# Editing a minibinder against a fungal Nudix protein

The target is a Nudix hydrolase domain-containing protein from Amanita muscaria: MPATFHKPPPRHYRLGGLRINNDTAVQWASRLKGRELHPVINRFTVKKVILGKVIASRINFRQVGEVAGVHWMFVTQSAPFNGYKDMDASEIPQFEADEKDAIAQKLLEEAGIKEYEFATVLD

The starting design is a 65-residue minibinder: QLLGFLLRRARTRRQRAYLREILRYMARNPPEFRRRFSRASLREHLLEGLEDAADSDRDVDFFDD

A model of the two together, with the target as the first chain:
């Protein structure tokens, strides 16, 4: 058992990676499944299908932001961070894209998806 | 009724949580719902979503070994 000692619990996390909007994620997952998916009802289908393409690279794929179904992120980096709701994005220490982001970028480009951006968000 | 049928098919806590969330979404967004789905199409989408909710234990937290 590891030794226990007091650590401040993290209140939040910073997540880094390539962000795409929900329409893009749903359209891509729909193409992979061969049928139209609903952006809310089939959110676990969208997650399952796209996560399956990156999970072996230890890249997560999950919804991000306060409004469910607005954005998805290929989470390539994450760290604990003491932030607060609605804090200014300029106050969040930014990640820099690394090799995992290159993997996710290649998959997006091979799928013909050009609308994505590297971002750092509070979770 | 469709909700009762789906709840009886939900076998896991995640599936039941999924259905509760979808019901809340449906109750808050009735016009989108009526416009977009036939009854049969809605059943198919909900069954698929329910099935995939059970499979979501494949989520990986790559920062927790």
């Amino acid at each position: 058992m590891p030794a226990t000692f007091h650590k401040p619990p993290p209140r939040h996390y910073r997540l880094g990676g390539l962000r795409i909007n929900n329409d893009t994620a749903v359209q891509w997952a729909s193409r992979l499944k061969g049928r139209e998916l609903h952006p809310v009802i089939n959110r676990f289908t969208v997650k399952k299908v796209i996560l399956g393409k990156v999970i072996a690279s230890r890249i997560n794929f999950r919804q991000v932001g306060e409004v469910a179904g607005v954005h998805w992120m290929f989470v390539t980096q994450s760290a604990p961070f003491n932030g607060y709701k609605d804090m200014d994005a300029s106050e969040i220490p930014q990640f820099e894209a690394d090799e995992k982001d290159a993997i996710a970028q290649k998959l997006l480009e091979e799928a013909g998806i050009k609308e994505y951006e590297f971002a750092t968000v509070l979770d | 009724q469709l909700l009762g049928f789906l709840l009886r098919r939900a076998r896991t806590r995640r599936q039941r949580a999924y259905l509760r969330e979808i019901l809340r979404y449906m109750a808050r967004n009735p016009p989108e719902f009526r416009r977009r789905f036939s009854r049969a199409s809605l059943r198919e989408h909900l069954l698929e979503g329910l099935e995939d909710a059970a499979d979501s234990d494949r989520d990986v937290d790559f920062f927790d070994d």

The site centres on a target loop carrying H38, V40 and I41, and the following helix with R43, F44, T45 and K48. Binder helices 2, 3 and 4 gather around this stretch, while the binder's acidic tail reaches toward target R58.

All structures and changes in binding described here are computed predictions rather than measurements. Each round edits the best design so far and is judged against it.

## Around the target loop and helix

Round 1 makes Y25Q and R36A, and the predicted grip on the target loosens. Before the edits, binder Y25 rests against target H38 and V40, while binder R36 lies along that histidine and forms a salt bridge with target E36. Glutamine lacks the ring, and alanine lacks both reach and charge. Either loss could matter, but the variant cannot be placed reliably, so its contacts are unknown.

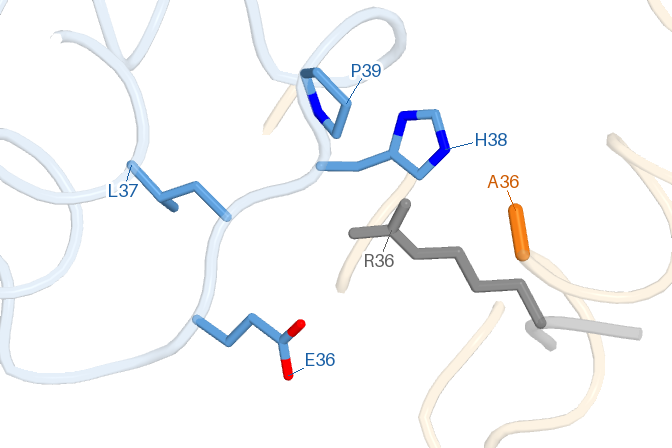
R36A on the earlier pose, with the old side chain gray, the new one orange, and target E36, L37, H38 and P39 blue. The close-ups each come from a single predicted structure, whose polar contacts are dashed; only those that persist from model to model count as bonds in the text.

Round 2 brings E21L, L42I, D52P and D65Q: predicted binding is far down, and no dependable pose emerges. Binder E21 originally pairs with target R43, and binder D52 touches target F44, hydrogen bonds to T45 and pairs with K48. The edits remove both charges, and proline probably also distorts helix 4, since it cannot donate a backbone hydrogen bond.

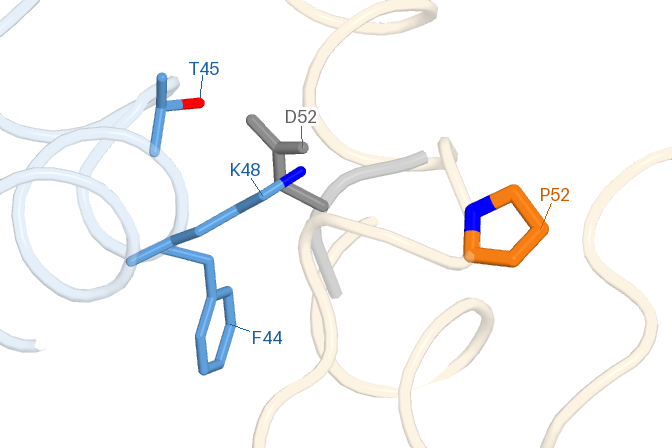
D52P on the earlier pose, beside target F44, T45 and K48.

In round 3, the computed affinity of the L46F and D59G variant comes out behind. Binder F46 meets target I41 as the leucine does, but glycine gives up the salt bridge to target K47. The pose also shifts, taking binder F37 off target I41 and binder F62 off target R58 and I59. The bulkier ring or a looser tail could be responsible.

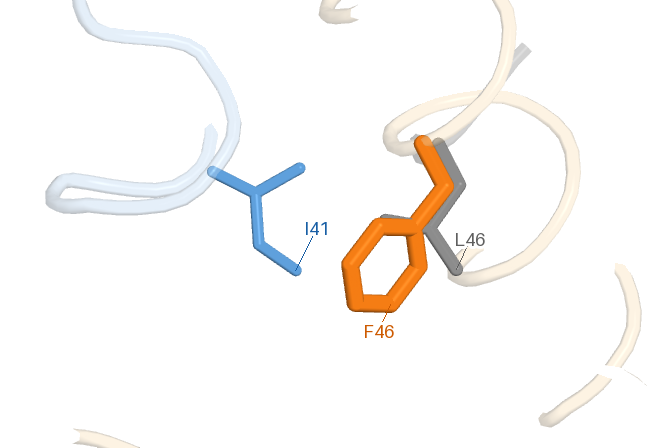
L46F beside target I41.

Round 4 tries D55E, D59F and F62T, whose predicted effect is about neutral, so they are not kept. Binder E55 preserves the salt bridge with target K48. Binder F59 trades the pairing with target K47 for nonpolar contact with L51, and binder T62 lets go of target R58, I59 and N60. Meanwhile binder F63 picks up target I55. Gains and losses in the tail may cancel.

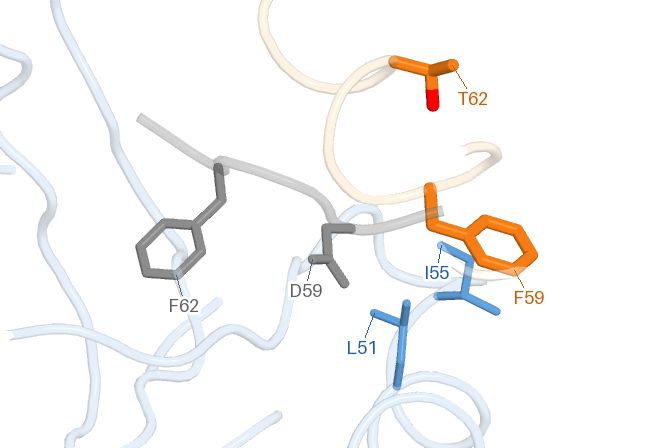
F62T and D59F near target L51 and I55, with the old binder laid onto the new pose.

With I22A, R36A, F63M and D65N in round 5, binding is expected to decrease. The alanines trim side chains that cover target V40 and I41 (binder I22) and engage target E36 and H38 (binder R36). Thinner coverage of the loop is a plausible cause, although the new pose is uncertain and the tail changes too.

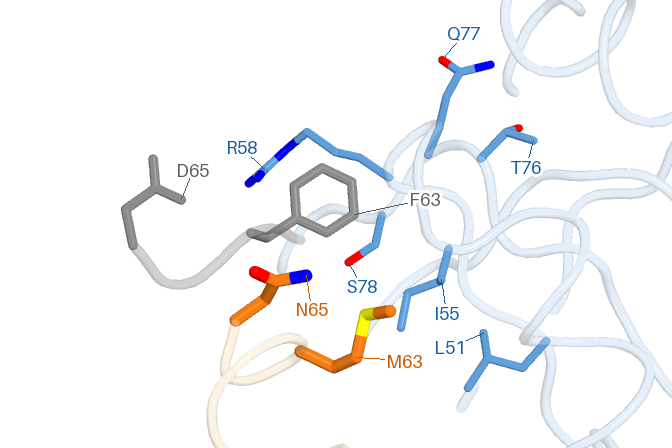
D65N and F63M on the earlier pose, near target I55, R58, Q77 and S78.

Round 6 combines E21I, Y25H, F37E and D55N, and the variant is predicted to associate far less readily, with no trustworthy pose. It removes the acids that pair with target R43 and K48. It also puts a charge where binder F37 lies against target H38 and I41. Burying a carboxylate without a partner is generally costly, though its share here cannot be separated out.

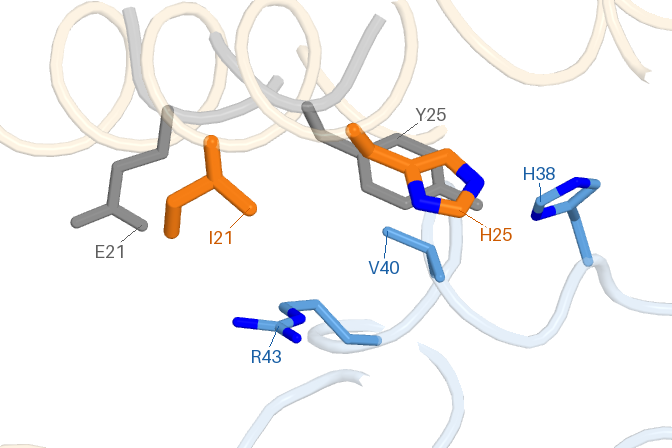
Y25H and E21I with target H38, V40 and R43.

## Facing target I41 and F44

Round 7 introduces E32F, L42F, L46K and A53N, and the modelled grip loosens greatly. In the starting design, still the best so far, binder L46 sits against target I41 and binder A53 against target F44. The variant's placement is unresolved, but a charged lysine and a larger, polar asparagine both look poorly suited to these nonpolar partners.

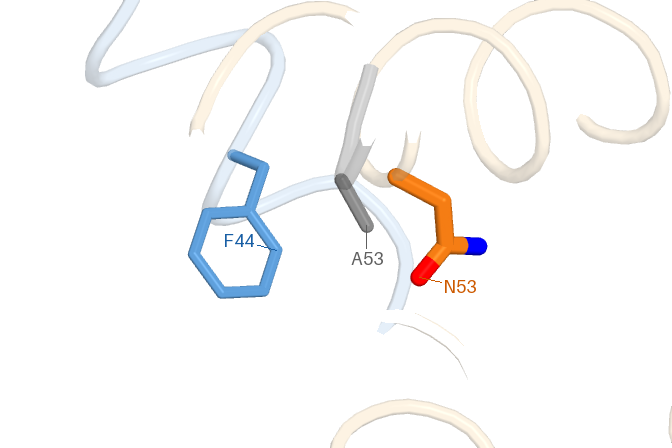
A53N on the earlier pose, beside target F44.

Round 8 makes I22M and A53S: predicted binding is up, and both edits are carried forward. Binder I22 touches target V40 and I41, whereas the methionine touches only I41 in this model. Binder S53 stays against target F44, as the alanine does. A flexible methionine or a still compact serine may fit more comfortably, but the contacts do not explain the gain.

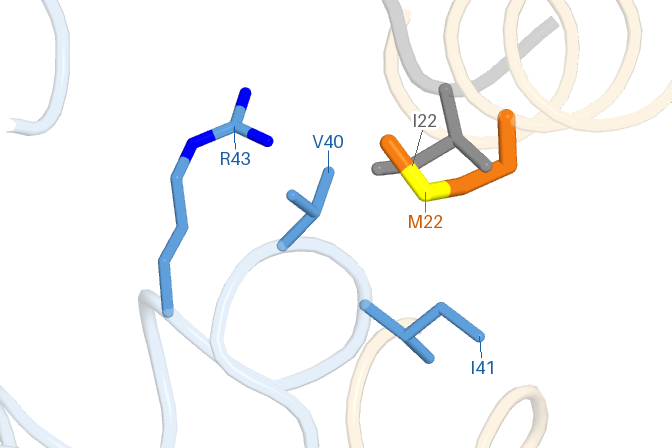
I22M with target V40, I41 and R43.

## The binder's helices and tail

In round 9, the predicted affinity of the Y25I, H45W, D59W and V60H variant falls behind the new best design. Binder W45 spreads over target E36, H38, I41 and N42, and binder W59 exchanges the salt bridge to target K47 for contact with K48, L51 and I55. However, binder position 25 loses target H38, binder position 60 loses target I55, and the pose shifts. New surface from large side chains need not repay what is disturbed.

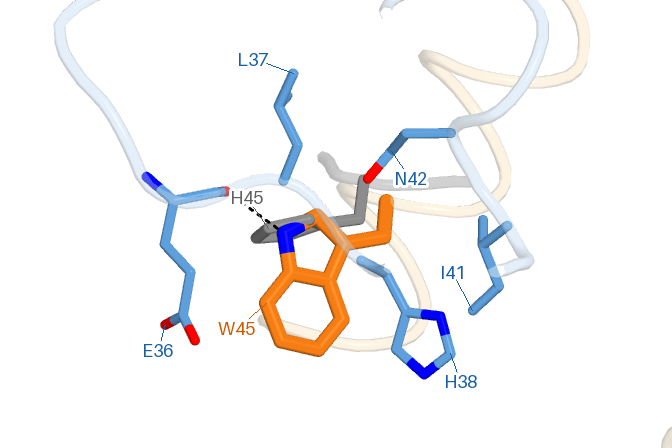
H45W among target E36, L37, H38, I41 and N42.

Round 10 tests L46R, E48D, D55L and D64S, and the computed effect is a large reduction in binding, without a reliable pose. As in round 7, a positive charge replaces the binder leucine beside target I41, making that change a leading suspect. Shortening binder E48 might also weaken its salt bridges to target K33 and R35.

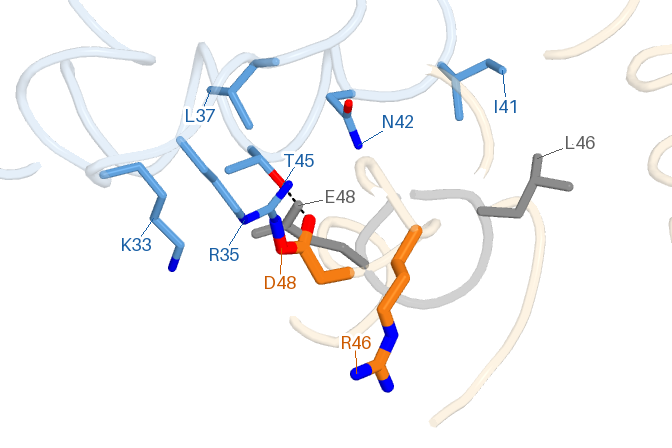
E48D and L46R with target K33, R35, I41 and T45.

After Y18N, R36F, D52Q and F63M in round 11, binding is expected to fall. Binder N18 hydrogen bonds to target R43, giving up the tyrosine's bond to the backbone of target I41. Binder Q52 still touches target F44 and T45 but loses the aspartate's hydrogen bond and salt bridge, and binder M63 leaves target S78. These losses may outweigh the wider contact of binder F36 with the target loop.

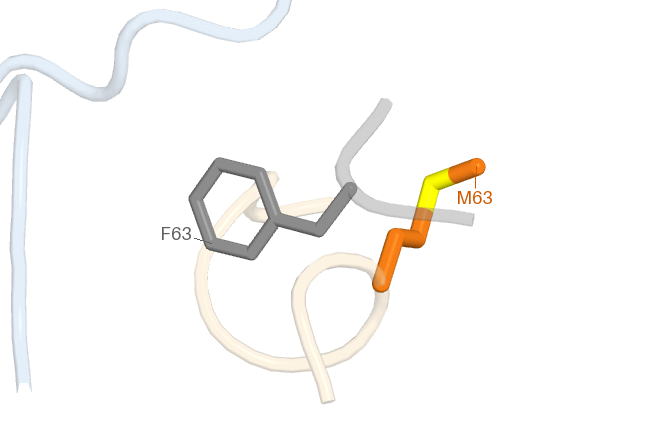
F63M, with the old binder laid onto the new pose and no target residue close enough to draw.

Round 12 pairs F37Y with F63P, and the variant is predicted to associate about as readily as the best design so far, which stays in place. Binder Y37 keeps the phenylalanine's contact with target H38 but not I41. Binder P63 leaves target S78 and makes a backbone hydrogen bond to R58, suggesting that this tail position can do without an aromatic ring.

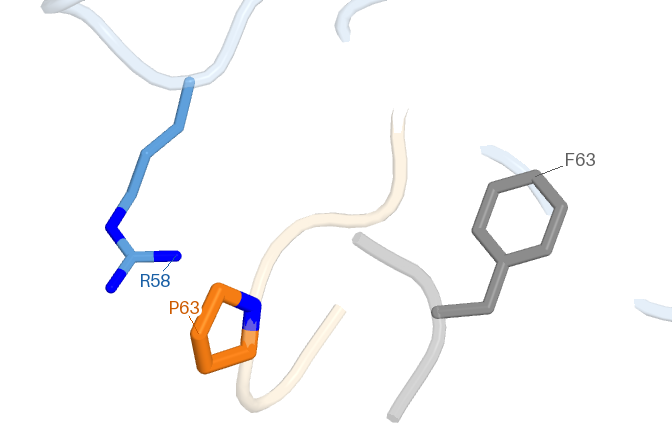
F63P beside target R58, with the old binder laid onto the new pose.

Round 13 makes E48D, S56A, F63P and D65V. The modelled grip neither tightens nor loosens appreciably, and the edits are set aside. The shorter binder D48 still pairs with target R35 but no longer reaches K33 or T45, while binder A56 stays against target F44. Since E48D is tolerated here, it probably does not account for round 10 by itself.

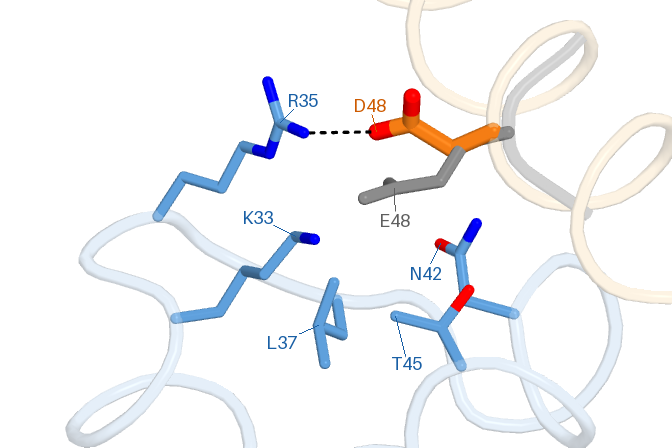
E48D with target K33, R35 and T45.

## Beside target H38 and I41

Round 14 applies R36K and L46K: predicted binding is sharply down, and the binder cannot be positioned with confidence. Replacing binder R36, which lies against target H38, with lysine preserves the charge. Replacing binder L46 introduces one beside target I41. The likelier problem is the second, because an isoleucine offers nothing to replace the water that a buried charge sheds.

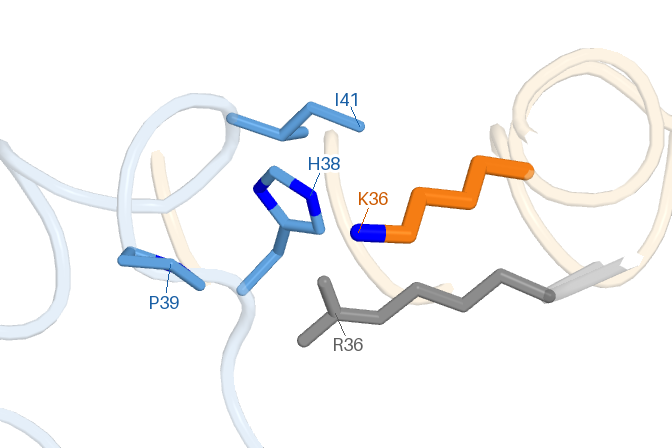
R36K on the earlier pose, near target H38, P39 and I41.

In round 15, the computed affinity of the A17R, F33L and F37Y variant comes out ahead, and all three edits are kept. Binder position 17 has no lasting target contact before or after. Binder L33 only grazes target H38 and I41, where the phenylalanine presses on I41, and binder Y37 retains just target H38. The contacts do not explain the improvement, which might arise within the binder's own fold.

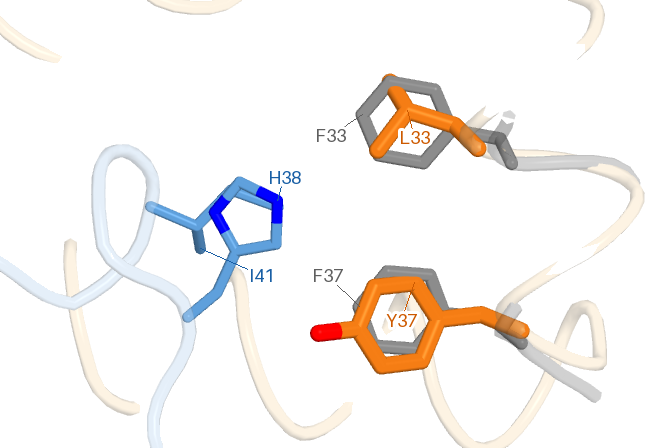
F37Y and F33L with target H38 and I41.

Round 16 tries M22I, Y25E, L46R and D52K, and the predicted effect is a steep loss of binding, with no credible pose. Arginine again replaces the leucine next to target I41, and the ring covering target H38 and V40 disappears. D52K also reverses the charge facing target K48, probably turning attraction into repulsion. Any of these could contribute.

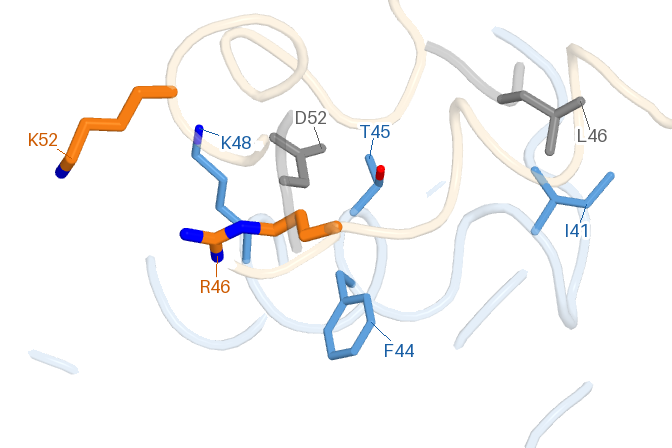
D52K and L46R on the earlier pose, with target I41, F44, T45 and K48.

## From target R58 back to the loop

With P31R, S41E, E44D and F63P in round 17, binding is expected to increase, and this becomes the best design so far. None of the replaced residues has a steady target contact, and among the new ones only binder P63 brushes target R58. Nearby, however, binder F62 gains contact with target N60, and binder D64 forms a salt bridge with target R58. Proline may help position the tail, but F63P accompanies level results in rounds 12 and 13, so it cannot take sole credit.

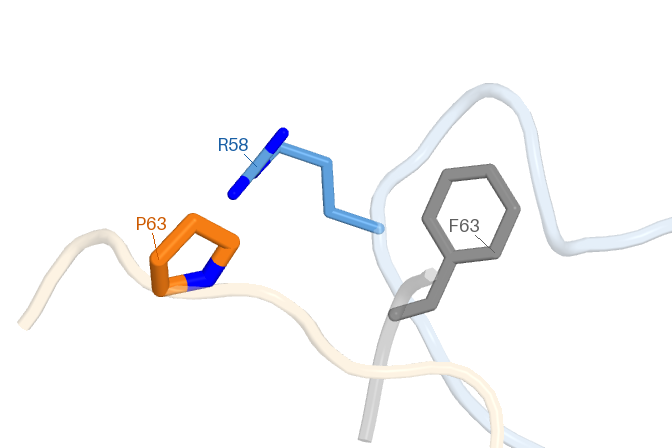
F63P near target R58, with the old binder laid onto the new pose.

Round 18 combines Y25W, D59Q and D64Q, and the variant is predicted to associate less readily. Binder W25 keeps target H38 and V40 and adds I41. The glutamines, however, give up the salt bridges from binder D59 to target R62, its current partner, and from binder D64 to target R58. Binder V60 also releases target I55 and N60, which points to a less secure tail.

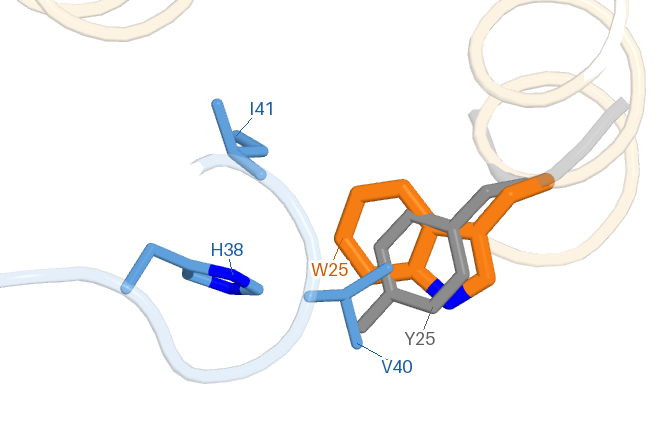
Y25W with target H38, V40 and I41.

Round 19 makes Y25A, L33I, R36Y and D61L, and the predicted grip loosens drastically. None of the new side chains holds a contact with the target. Binder position 25 no longer covers target H38 and V40, and binder position 36 loses target E36 and H38. Uncovering this part of the loop is a likely cause, consistent with round 1.

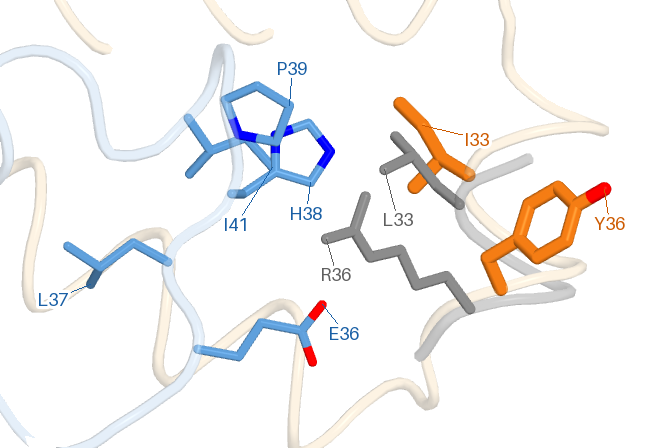
R36Y and L33I with target E36, H38, P39 and I41.

## The interface as a whole

The overall best design comes from round 17 and is predicted to bind far better than the start. It carries A17R, I22M, P31R, F33L, F37Y, S41E, E44D, A53S and F63P.

Its sequence is: QLLGFLLRRARTRRQRRYLREMLRYMARNPRELRRRYSRAELRDHLLEGLEDSADSDRDVDFPDD

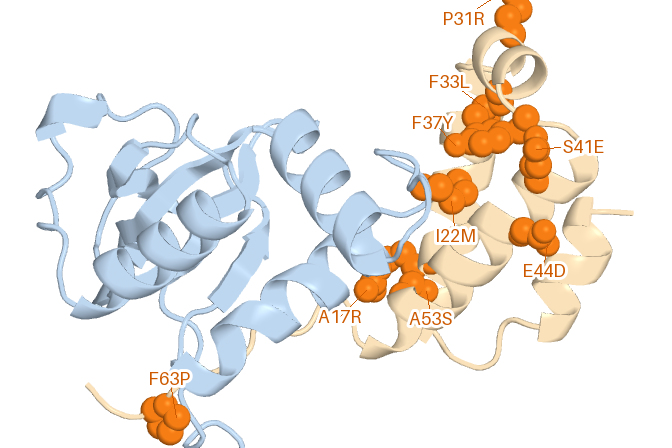
The final complex, with the target pale blue, the binder pale orange, and side chains that differ from the start as orange spheres.

The predictions favor nonpolar and aromatic cover for the target loop. Binder M22 and L46 meet target I41, binder Y25 covers target H38 and V40, and binder Y37 and R36 flank that histidine, with the arginine also pairing with target E36. Binder Y18 hydrogen bonds to the loop's backbone and rests on target F44, which is also met by small side chains at binder positions 53 and 56.

Around this core, they favor acids facing the target's basic residues: binder E21 for target R43, binder E48 for target K33 and R35, and binder D52 for target K48. The tail tolerates more variation, but in the best design binder D59 and D64 pair with target R62 and R58, while binder V60 and F62 cover target I55.

The clearest thing to avoid is a positive charge at binder position 46, since every variant carrying one is predicted to bind far worse. The predictions also disfavor variants that shrink binder Y25, replace binder D52, or neutralize binder D59 and D64 together. Because every round changes several residues, these preferences are inferences from combined edits.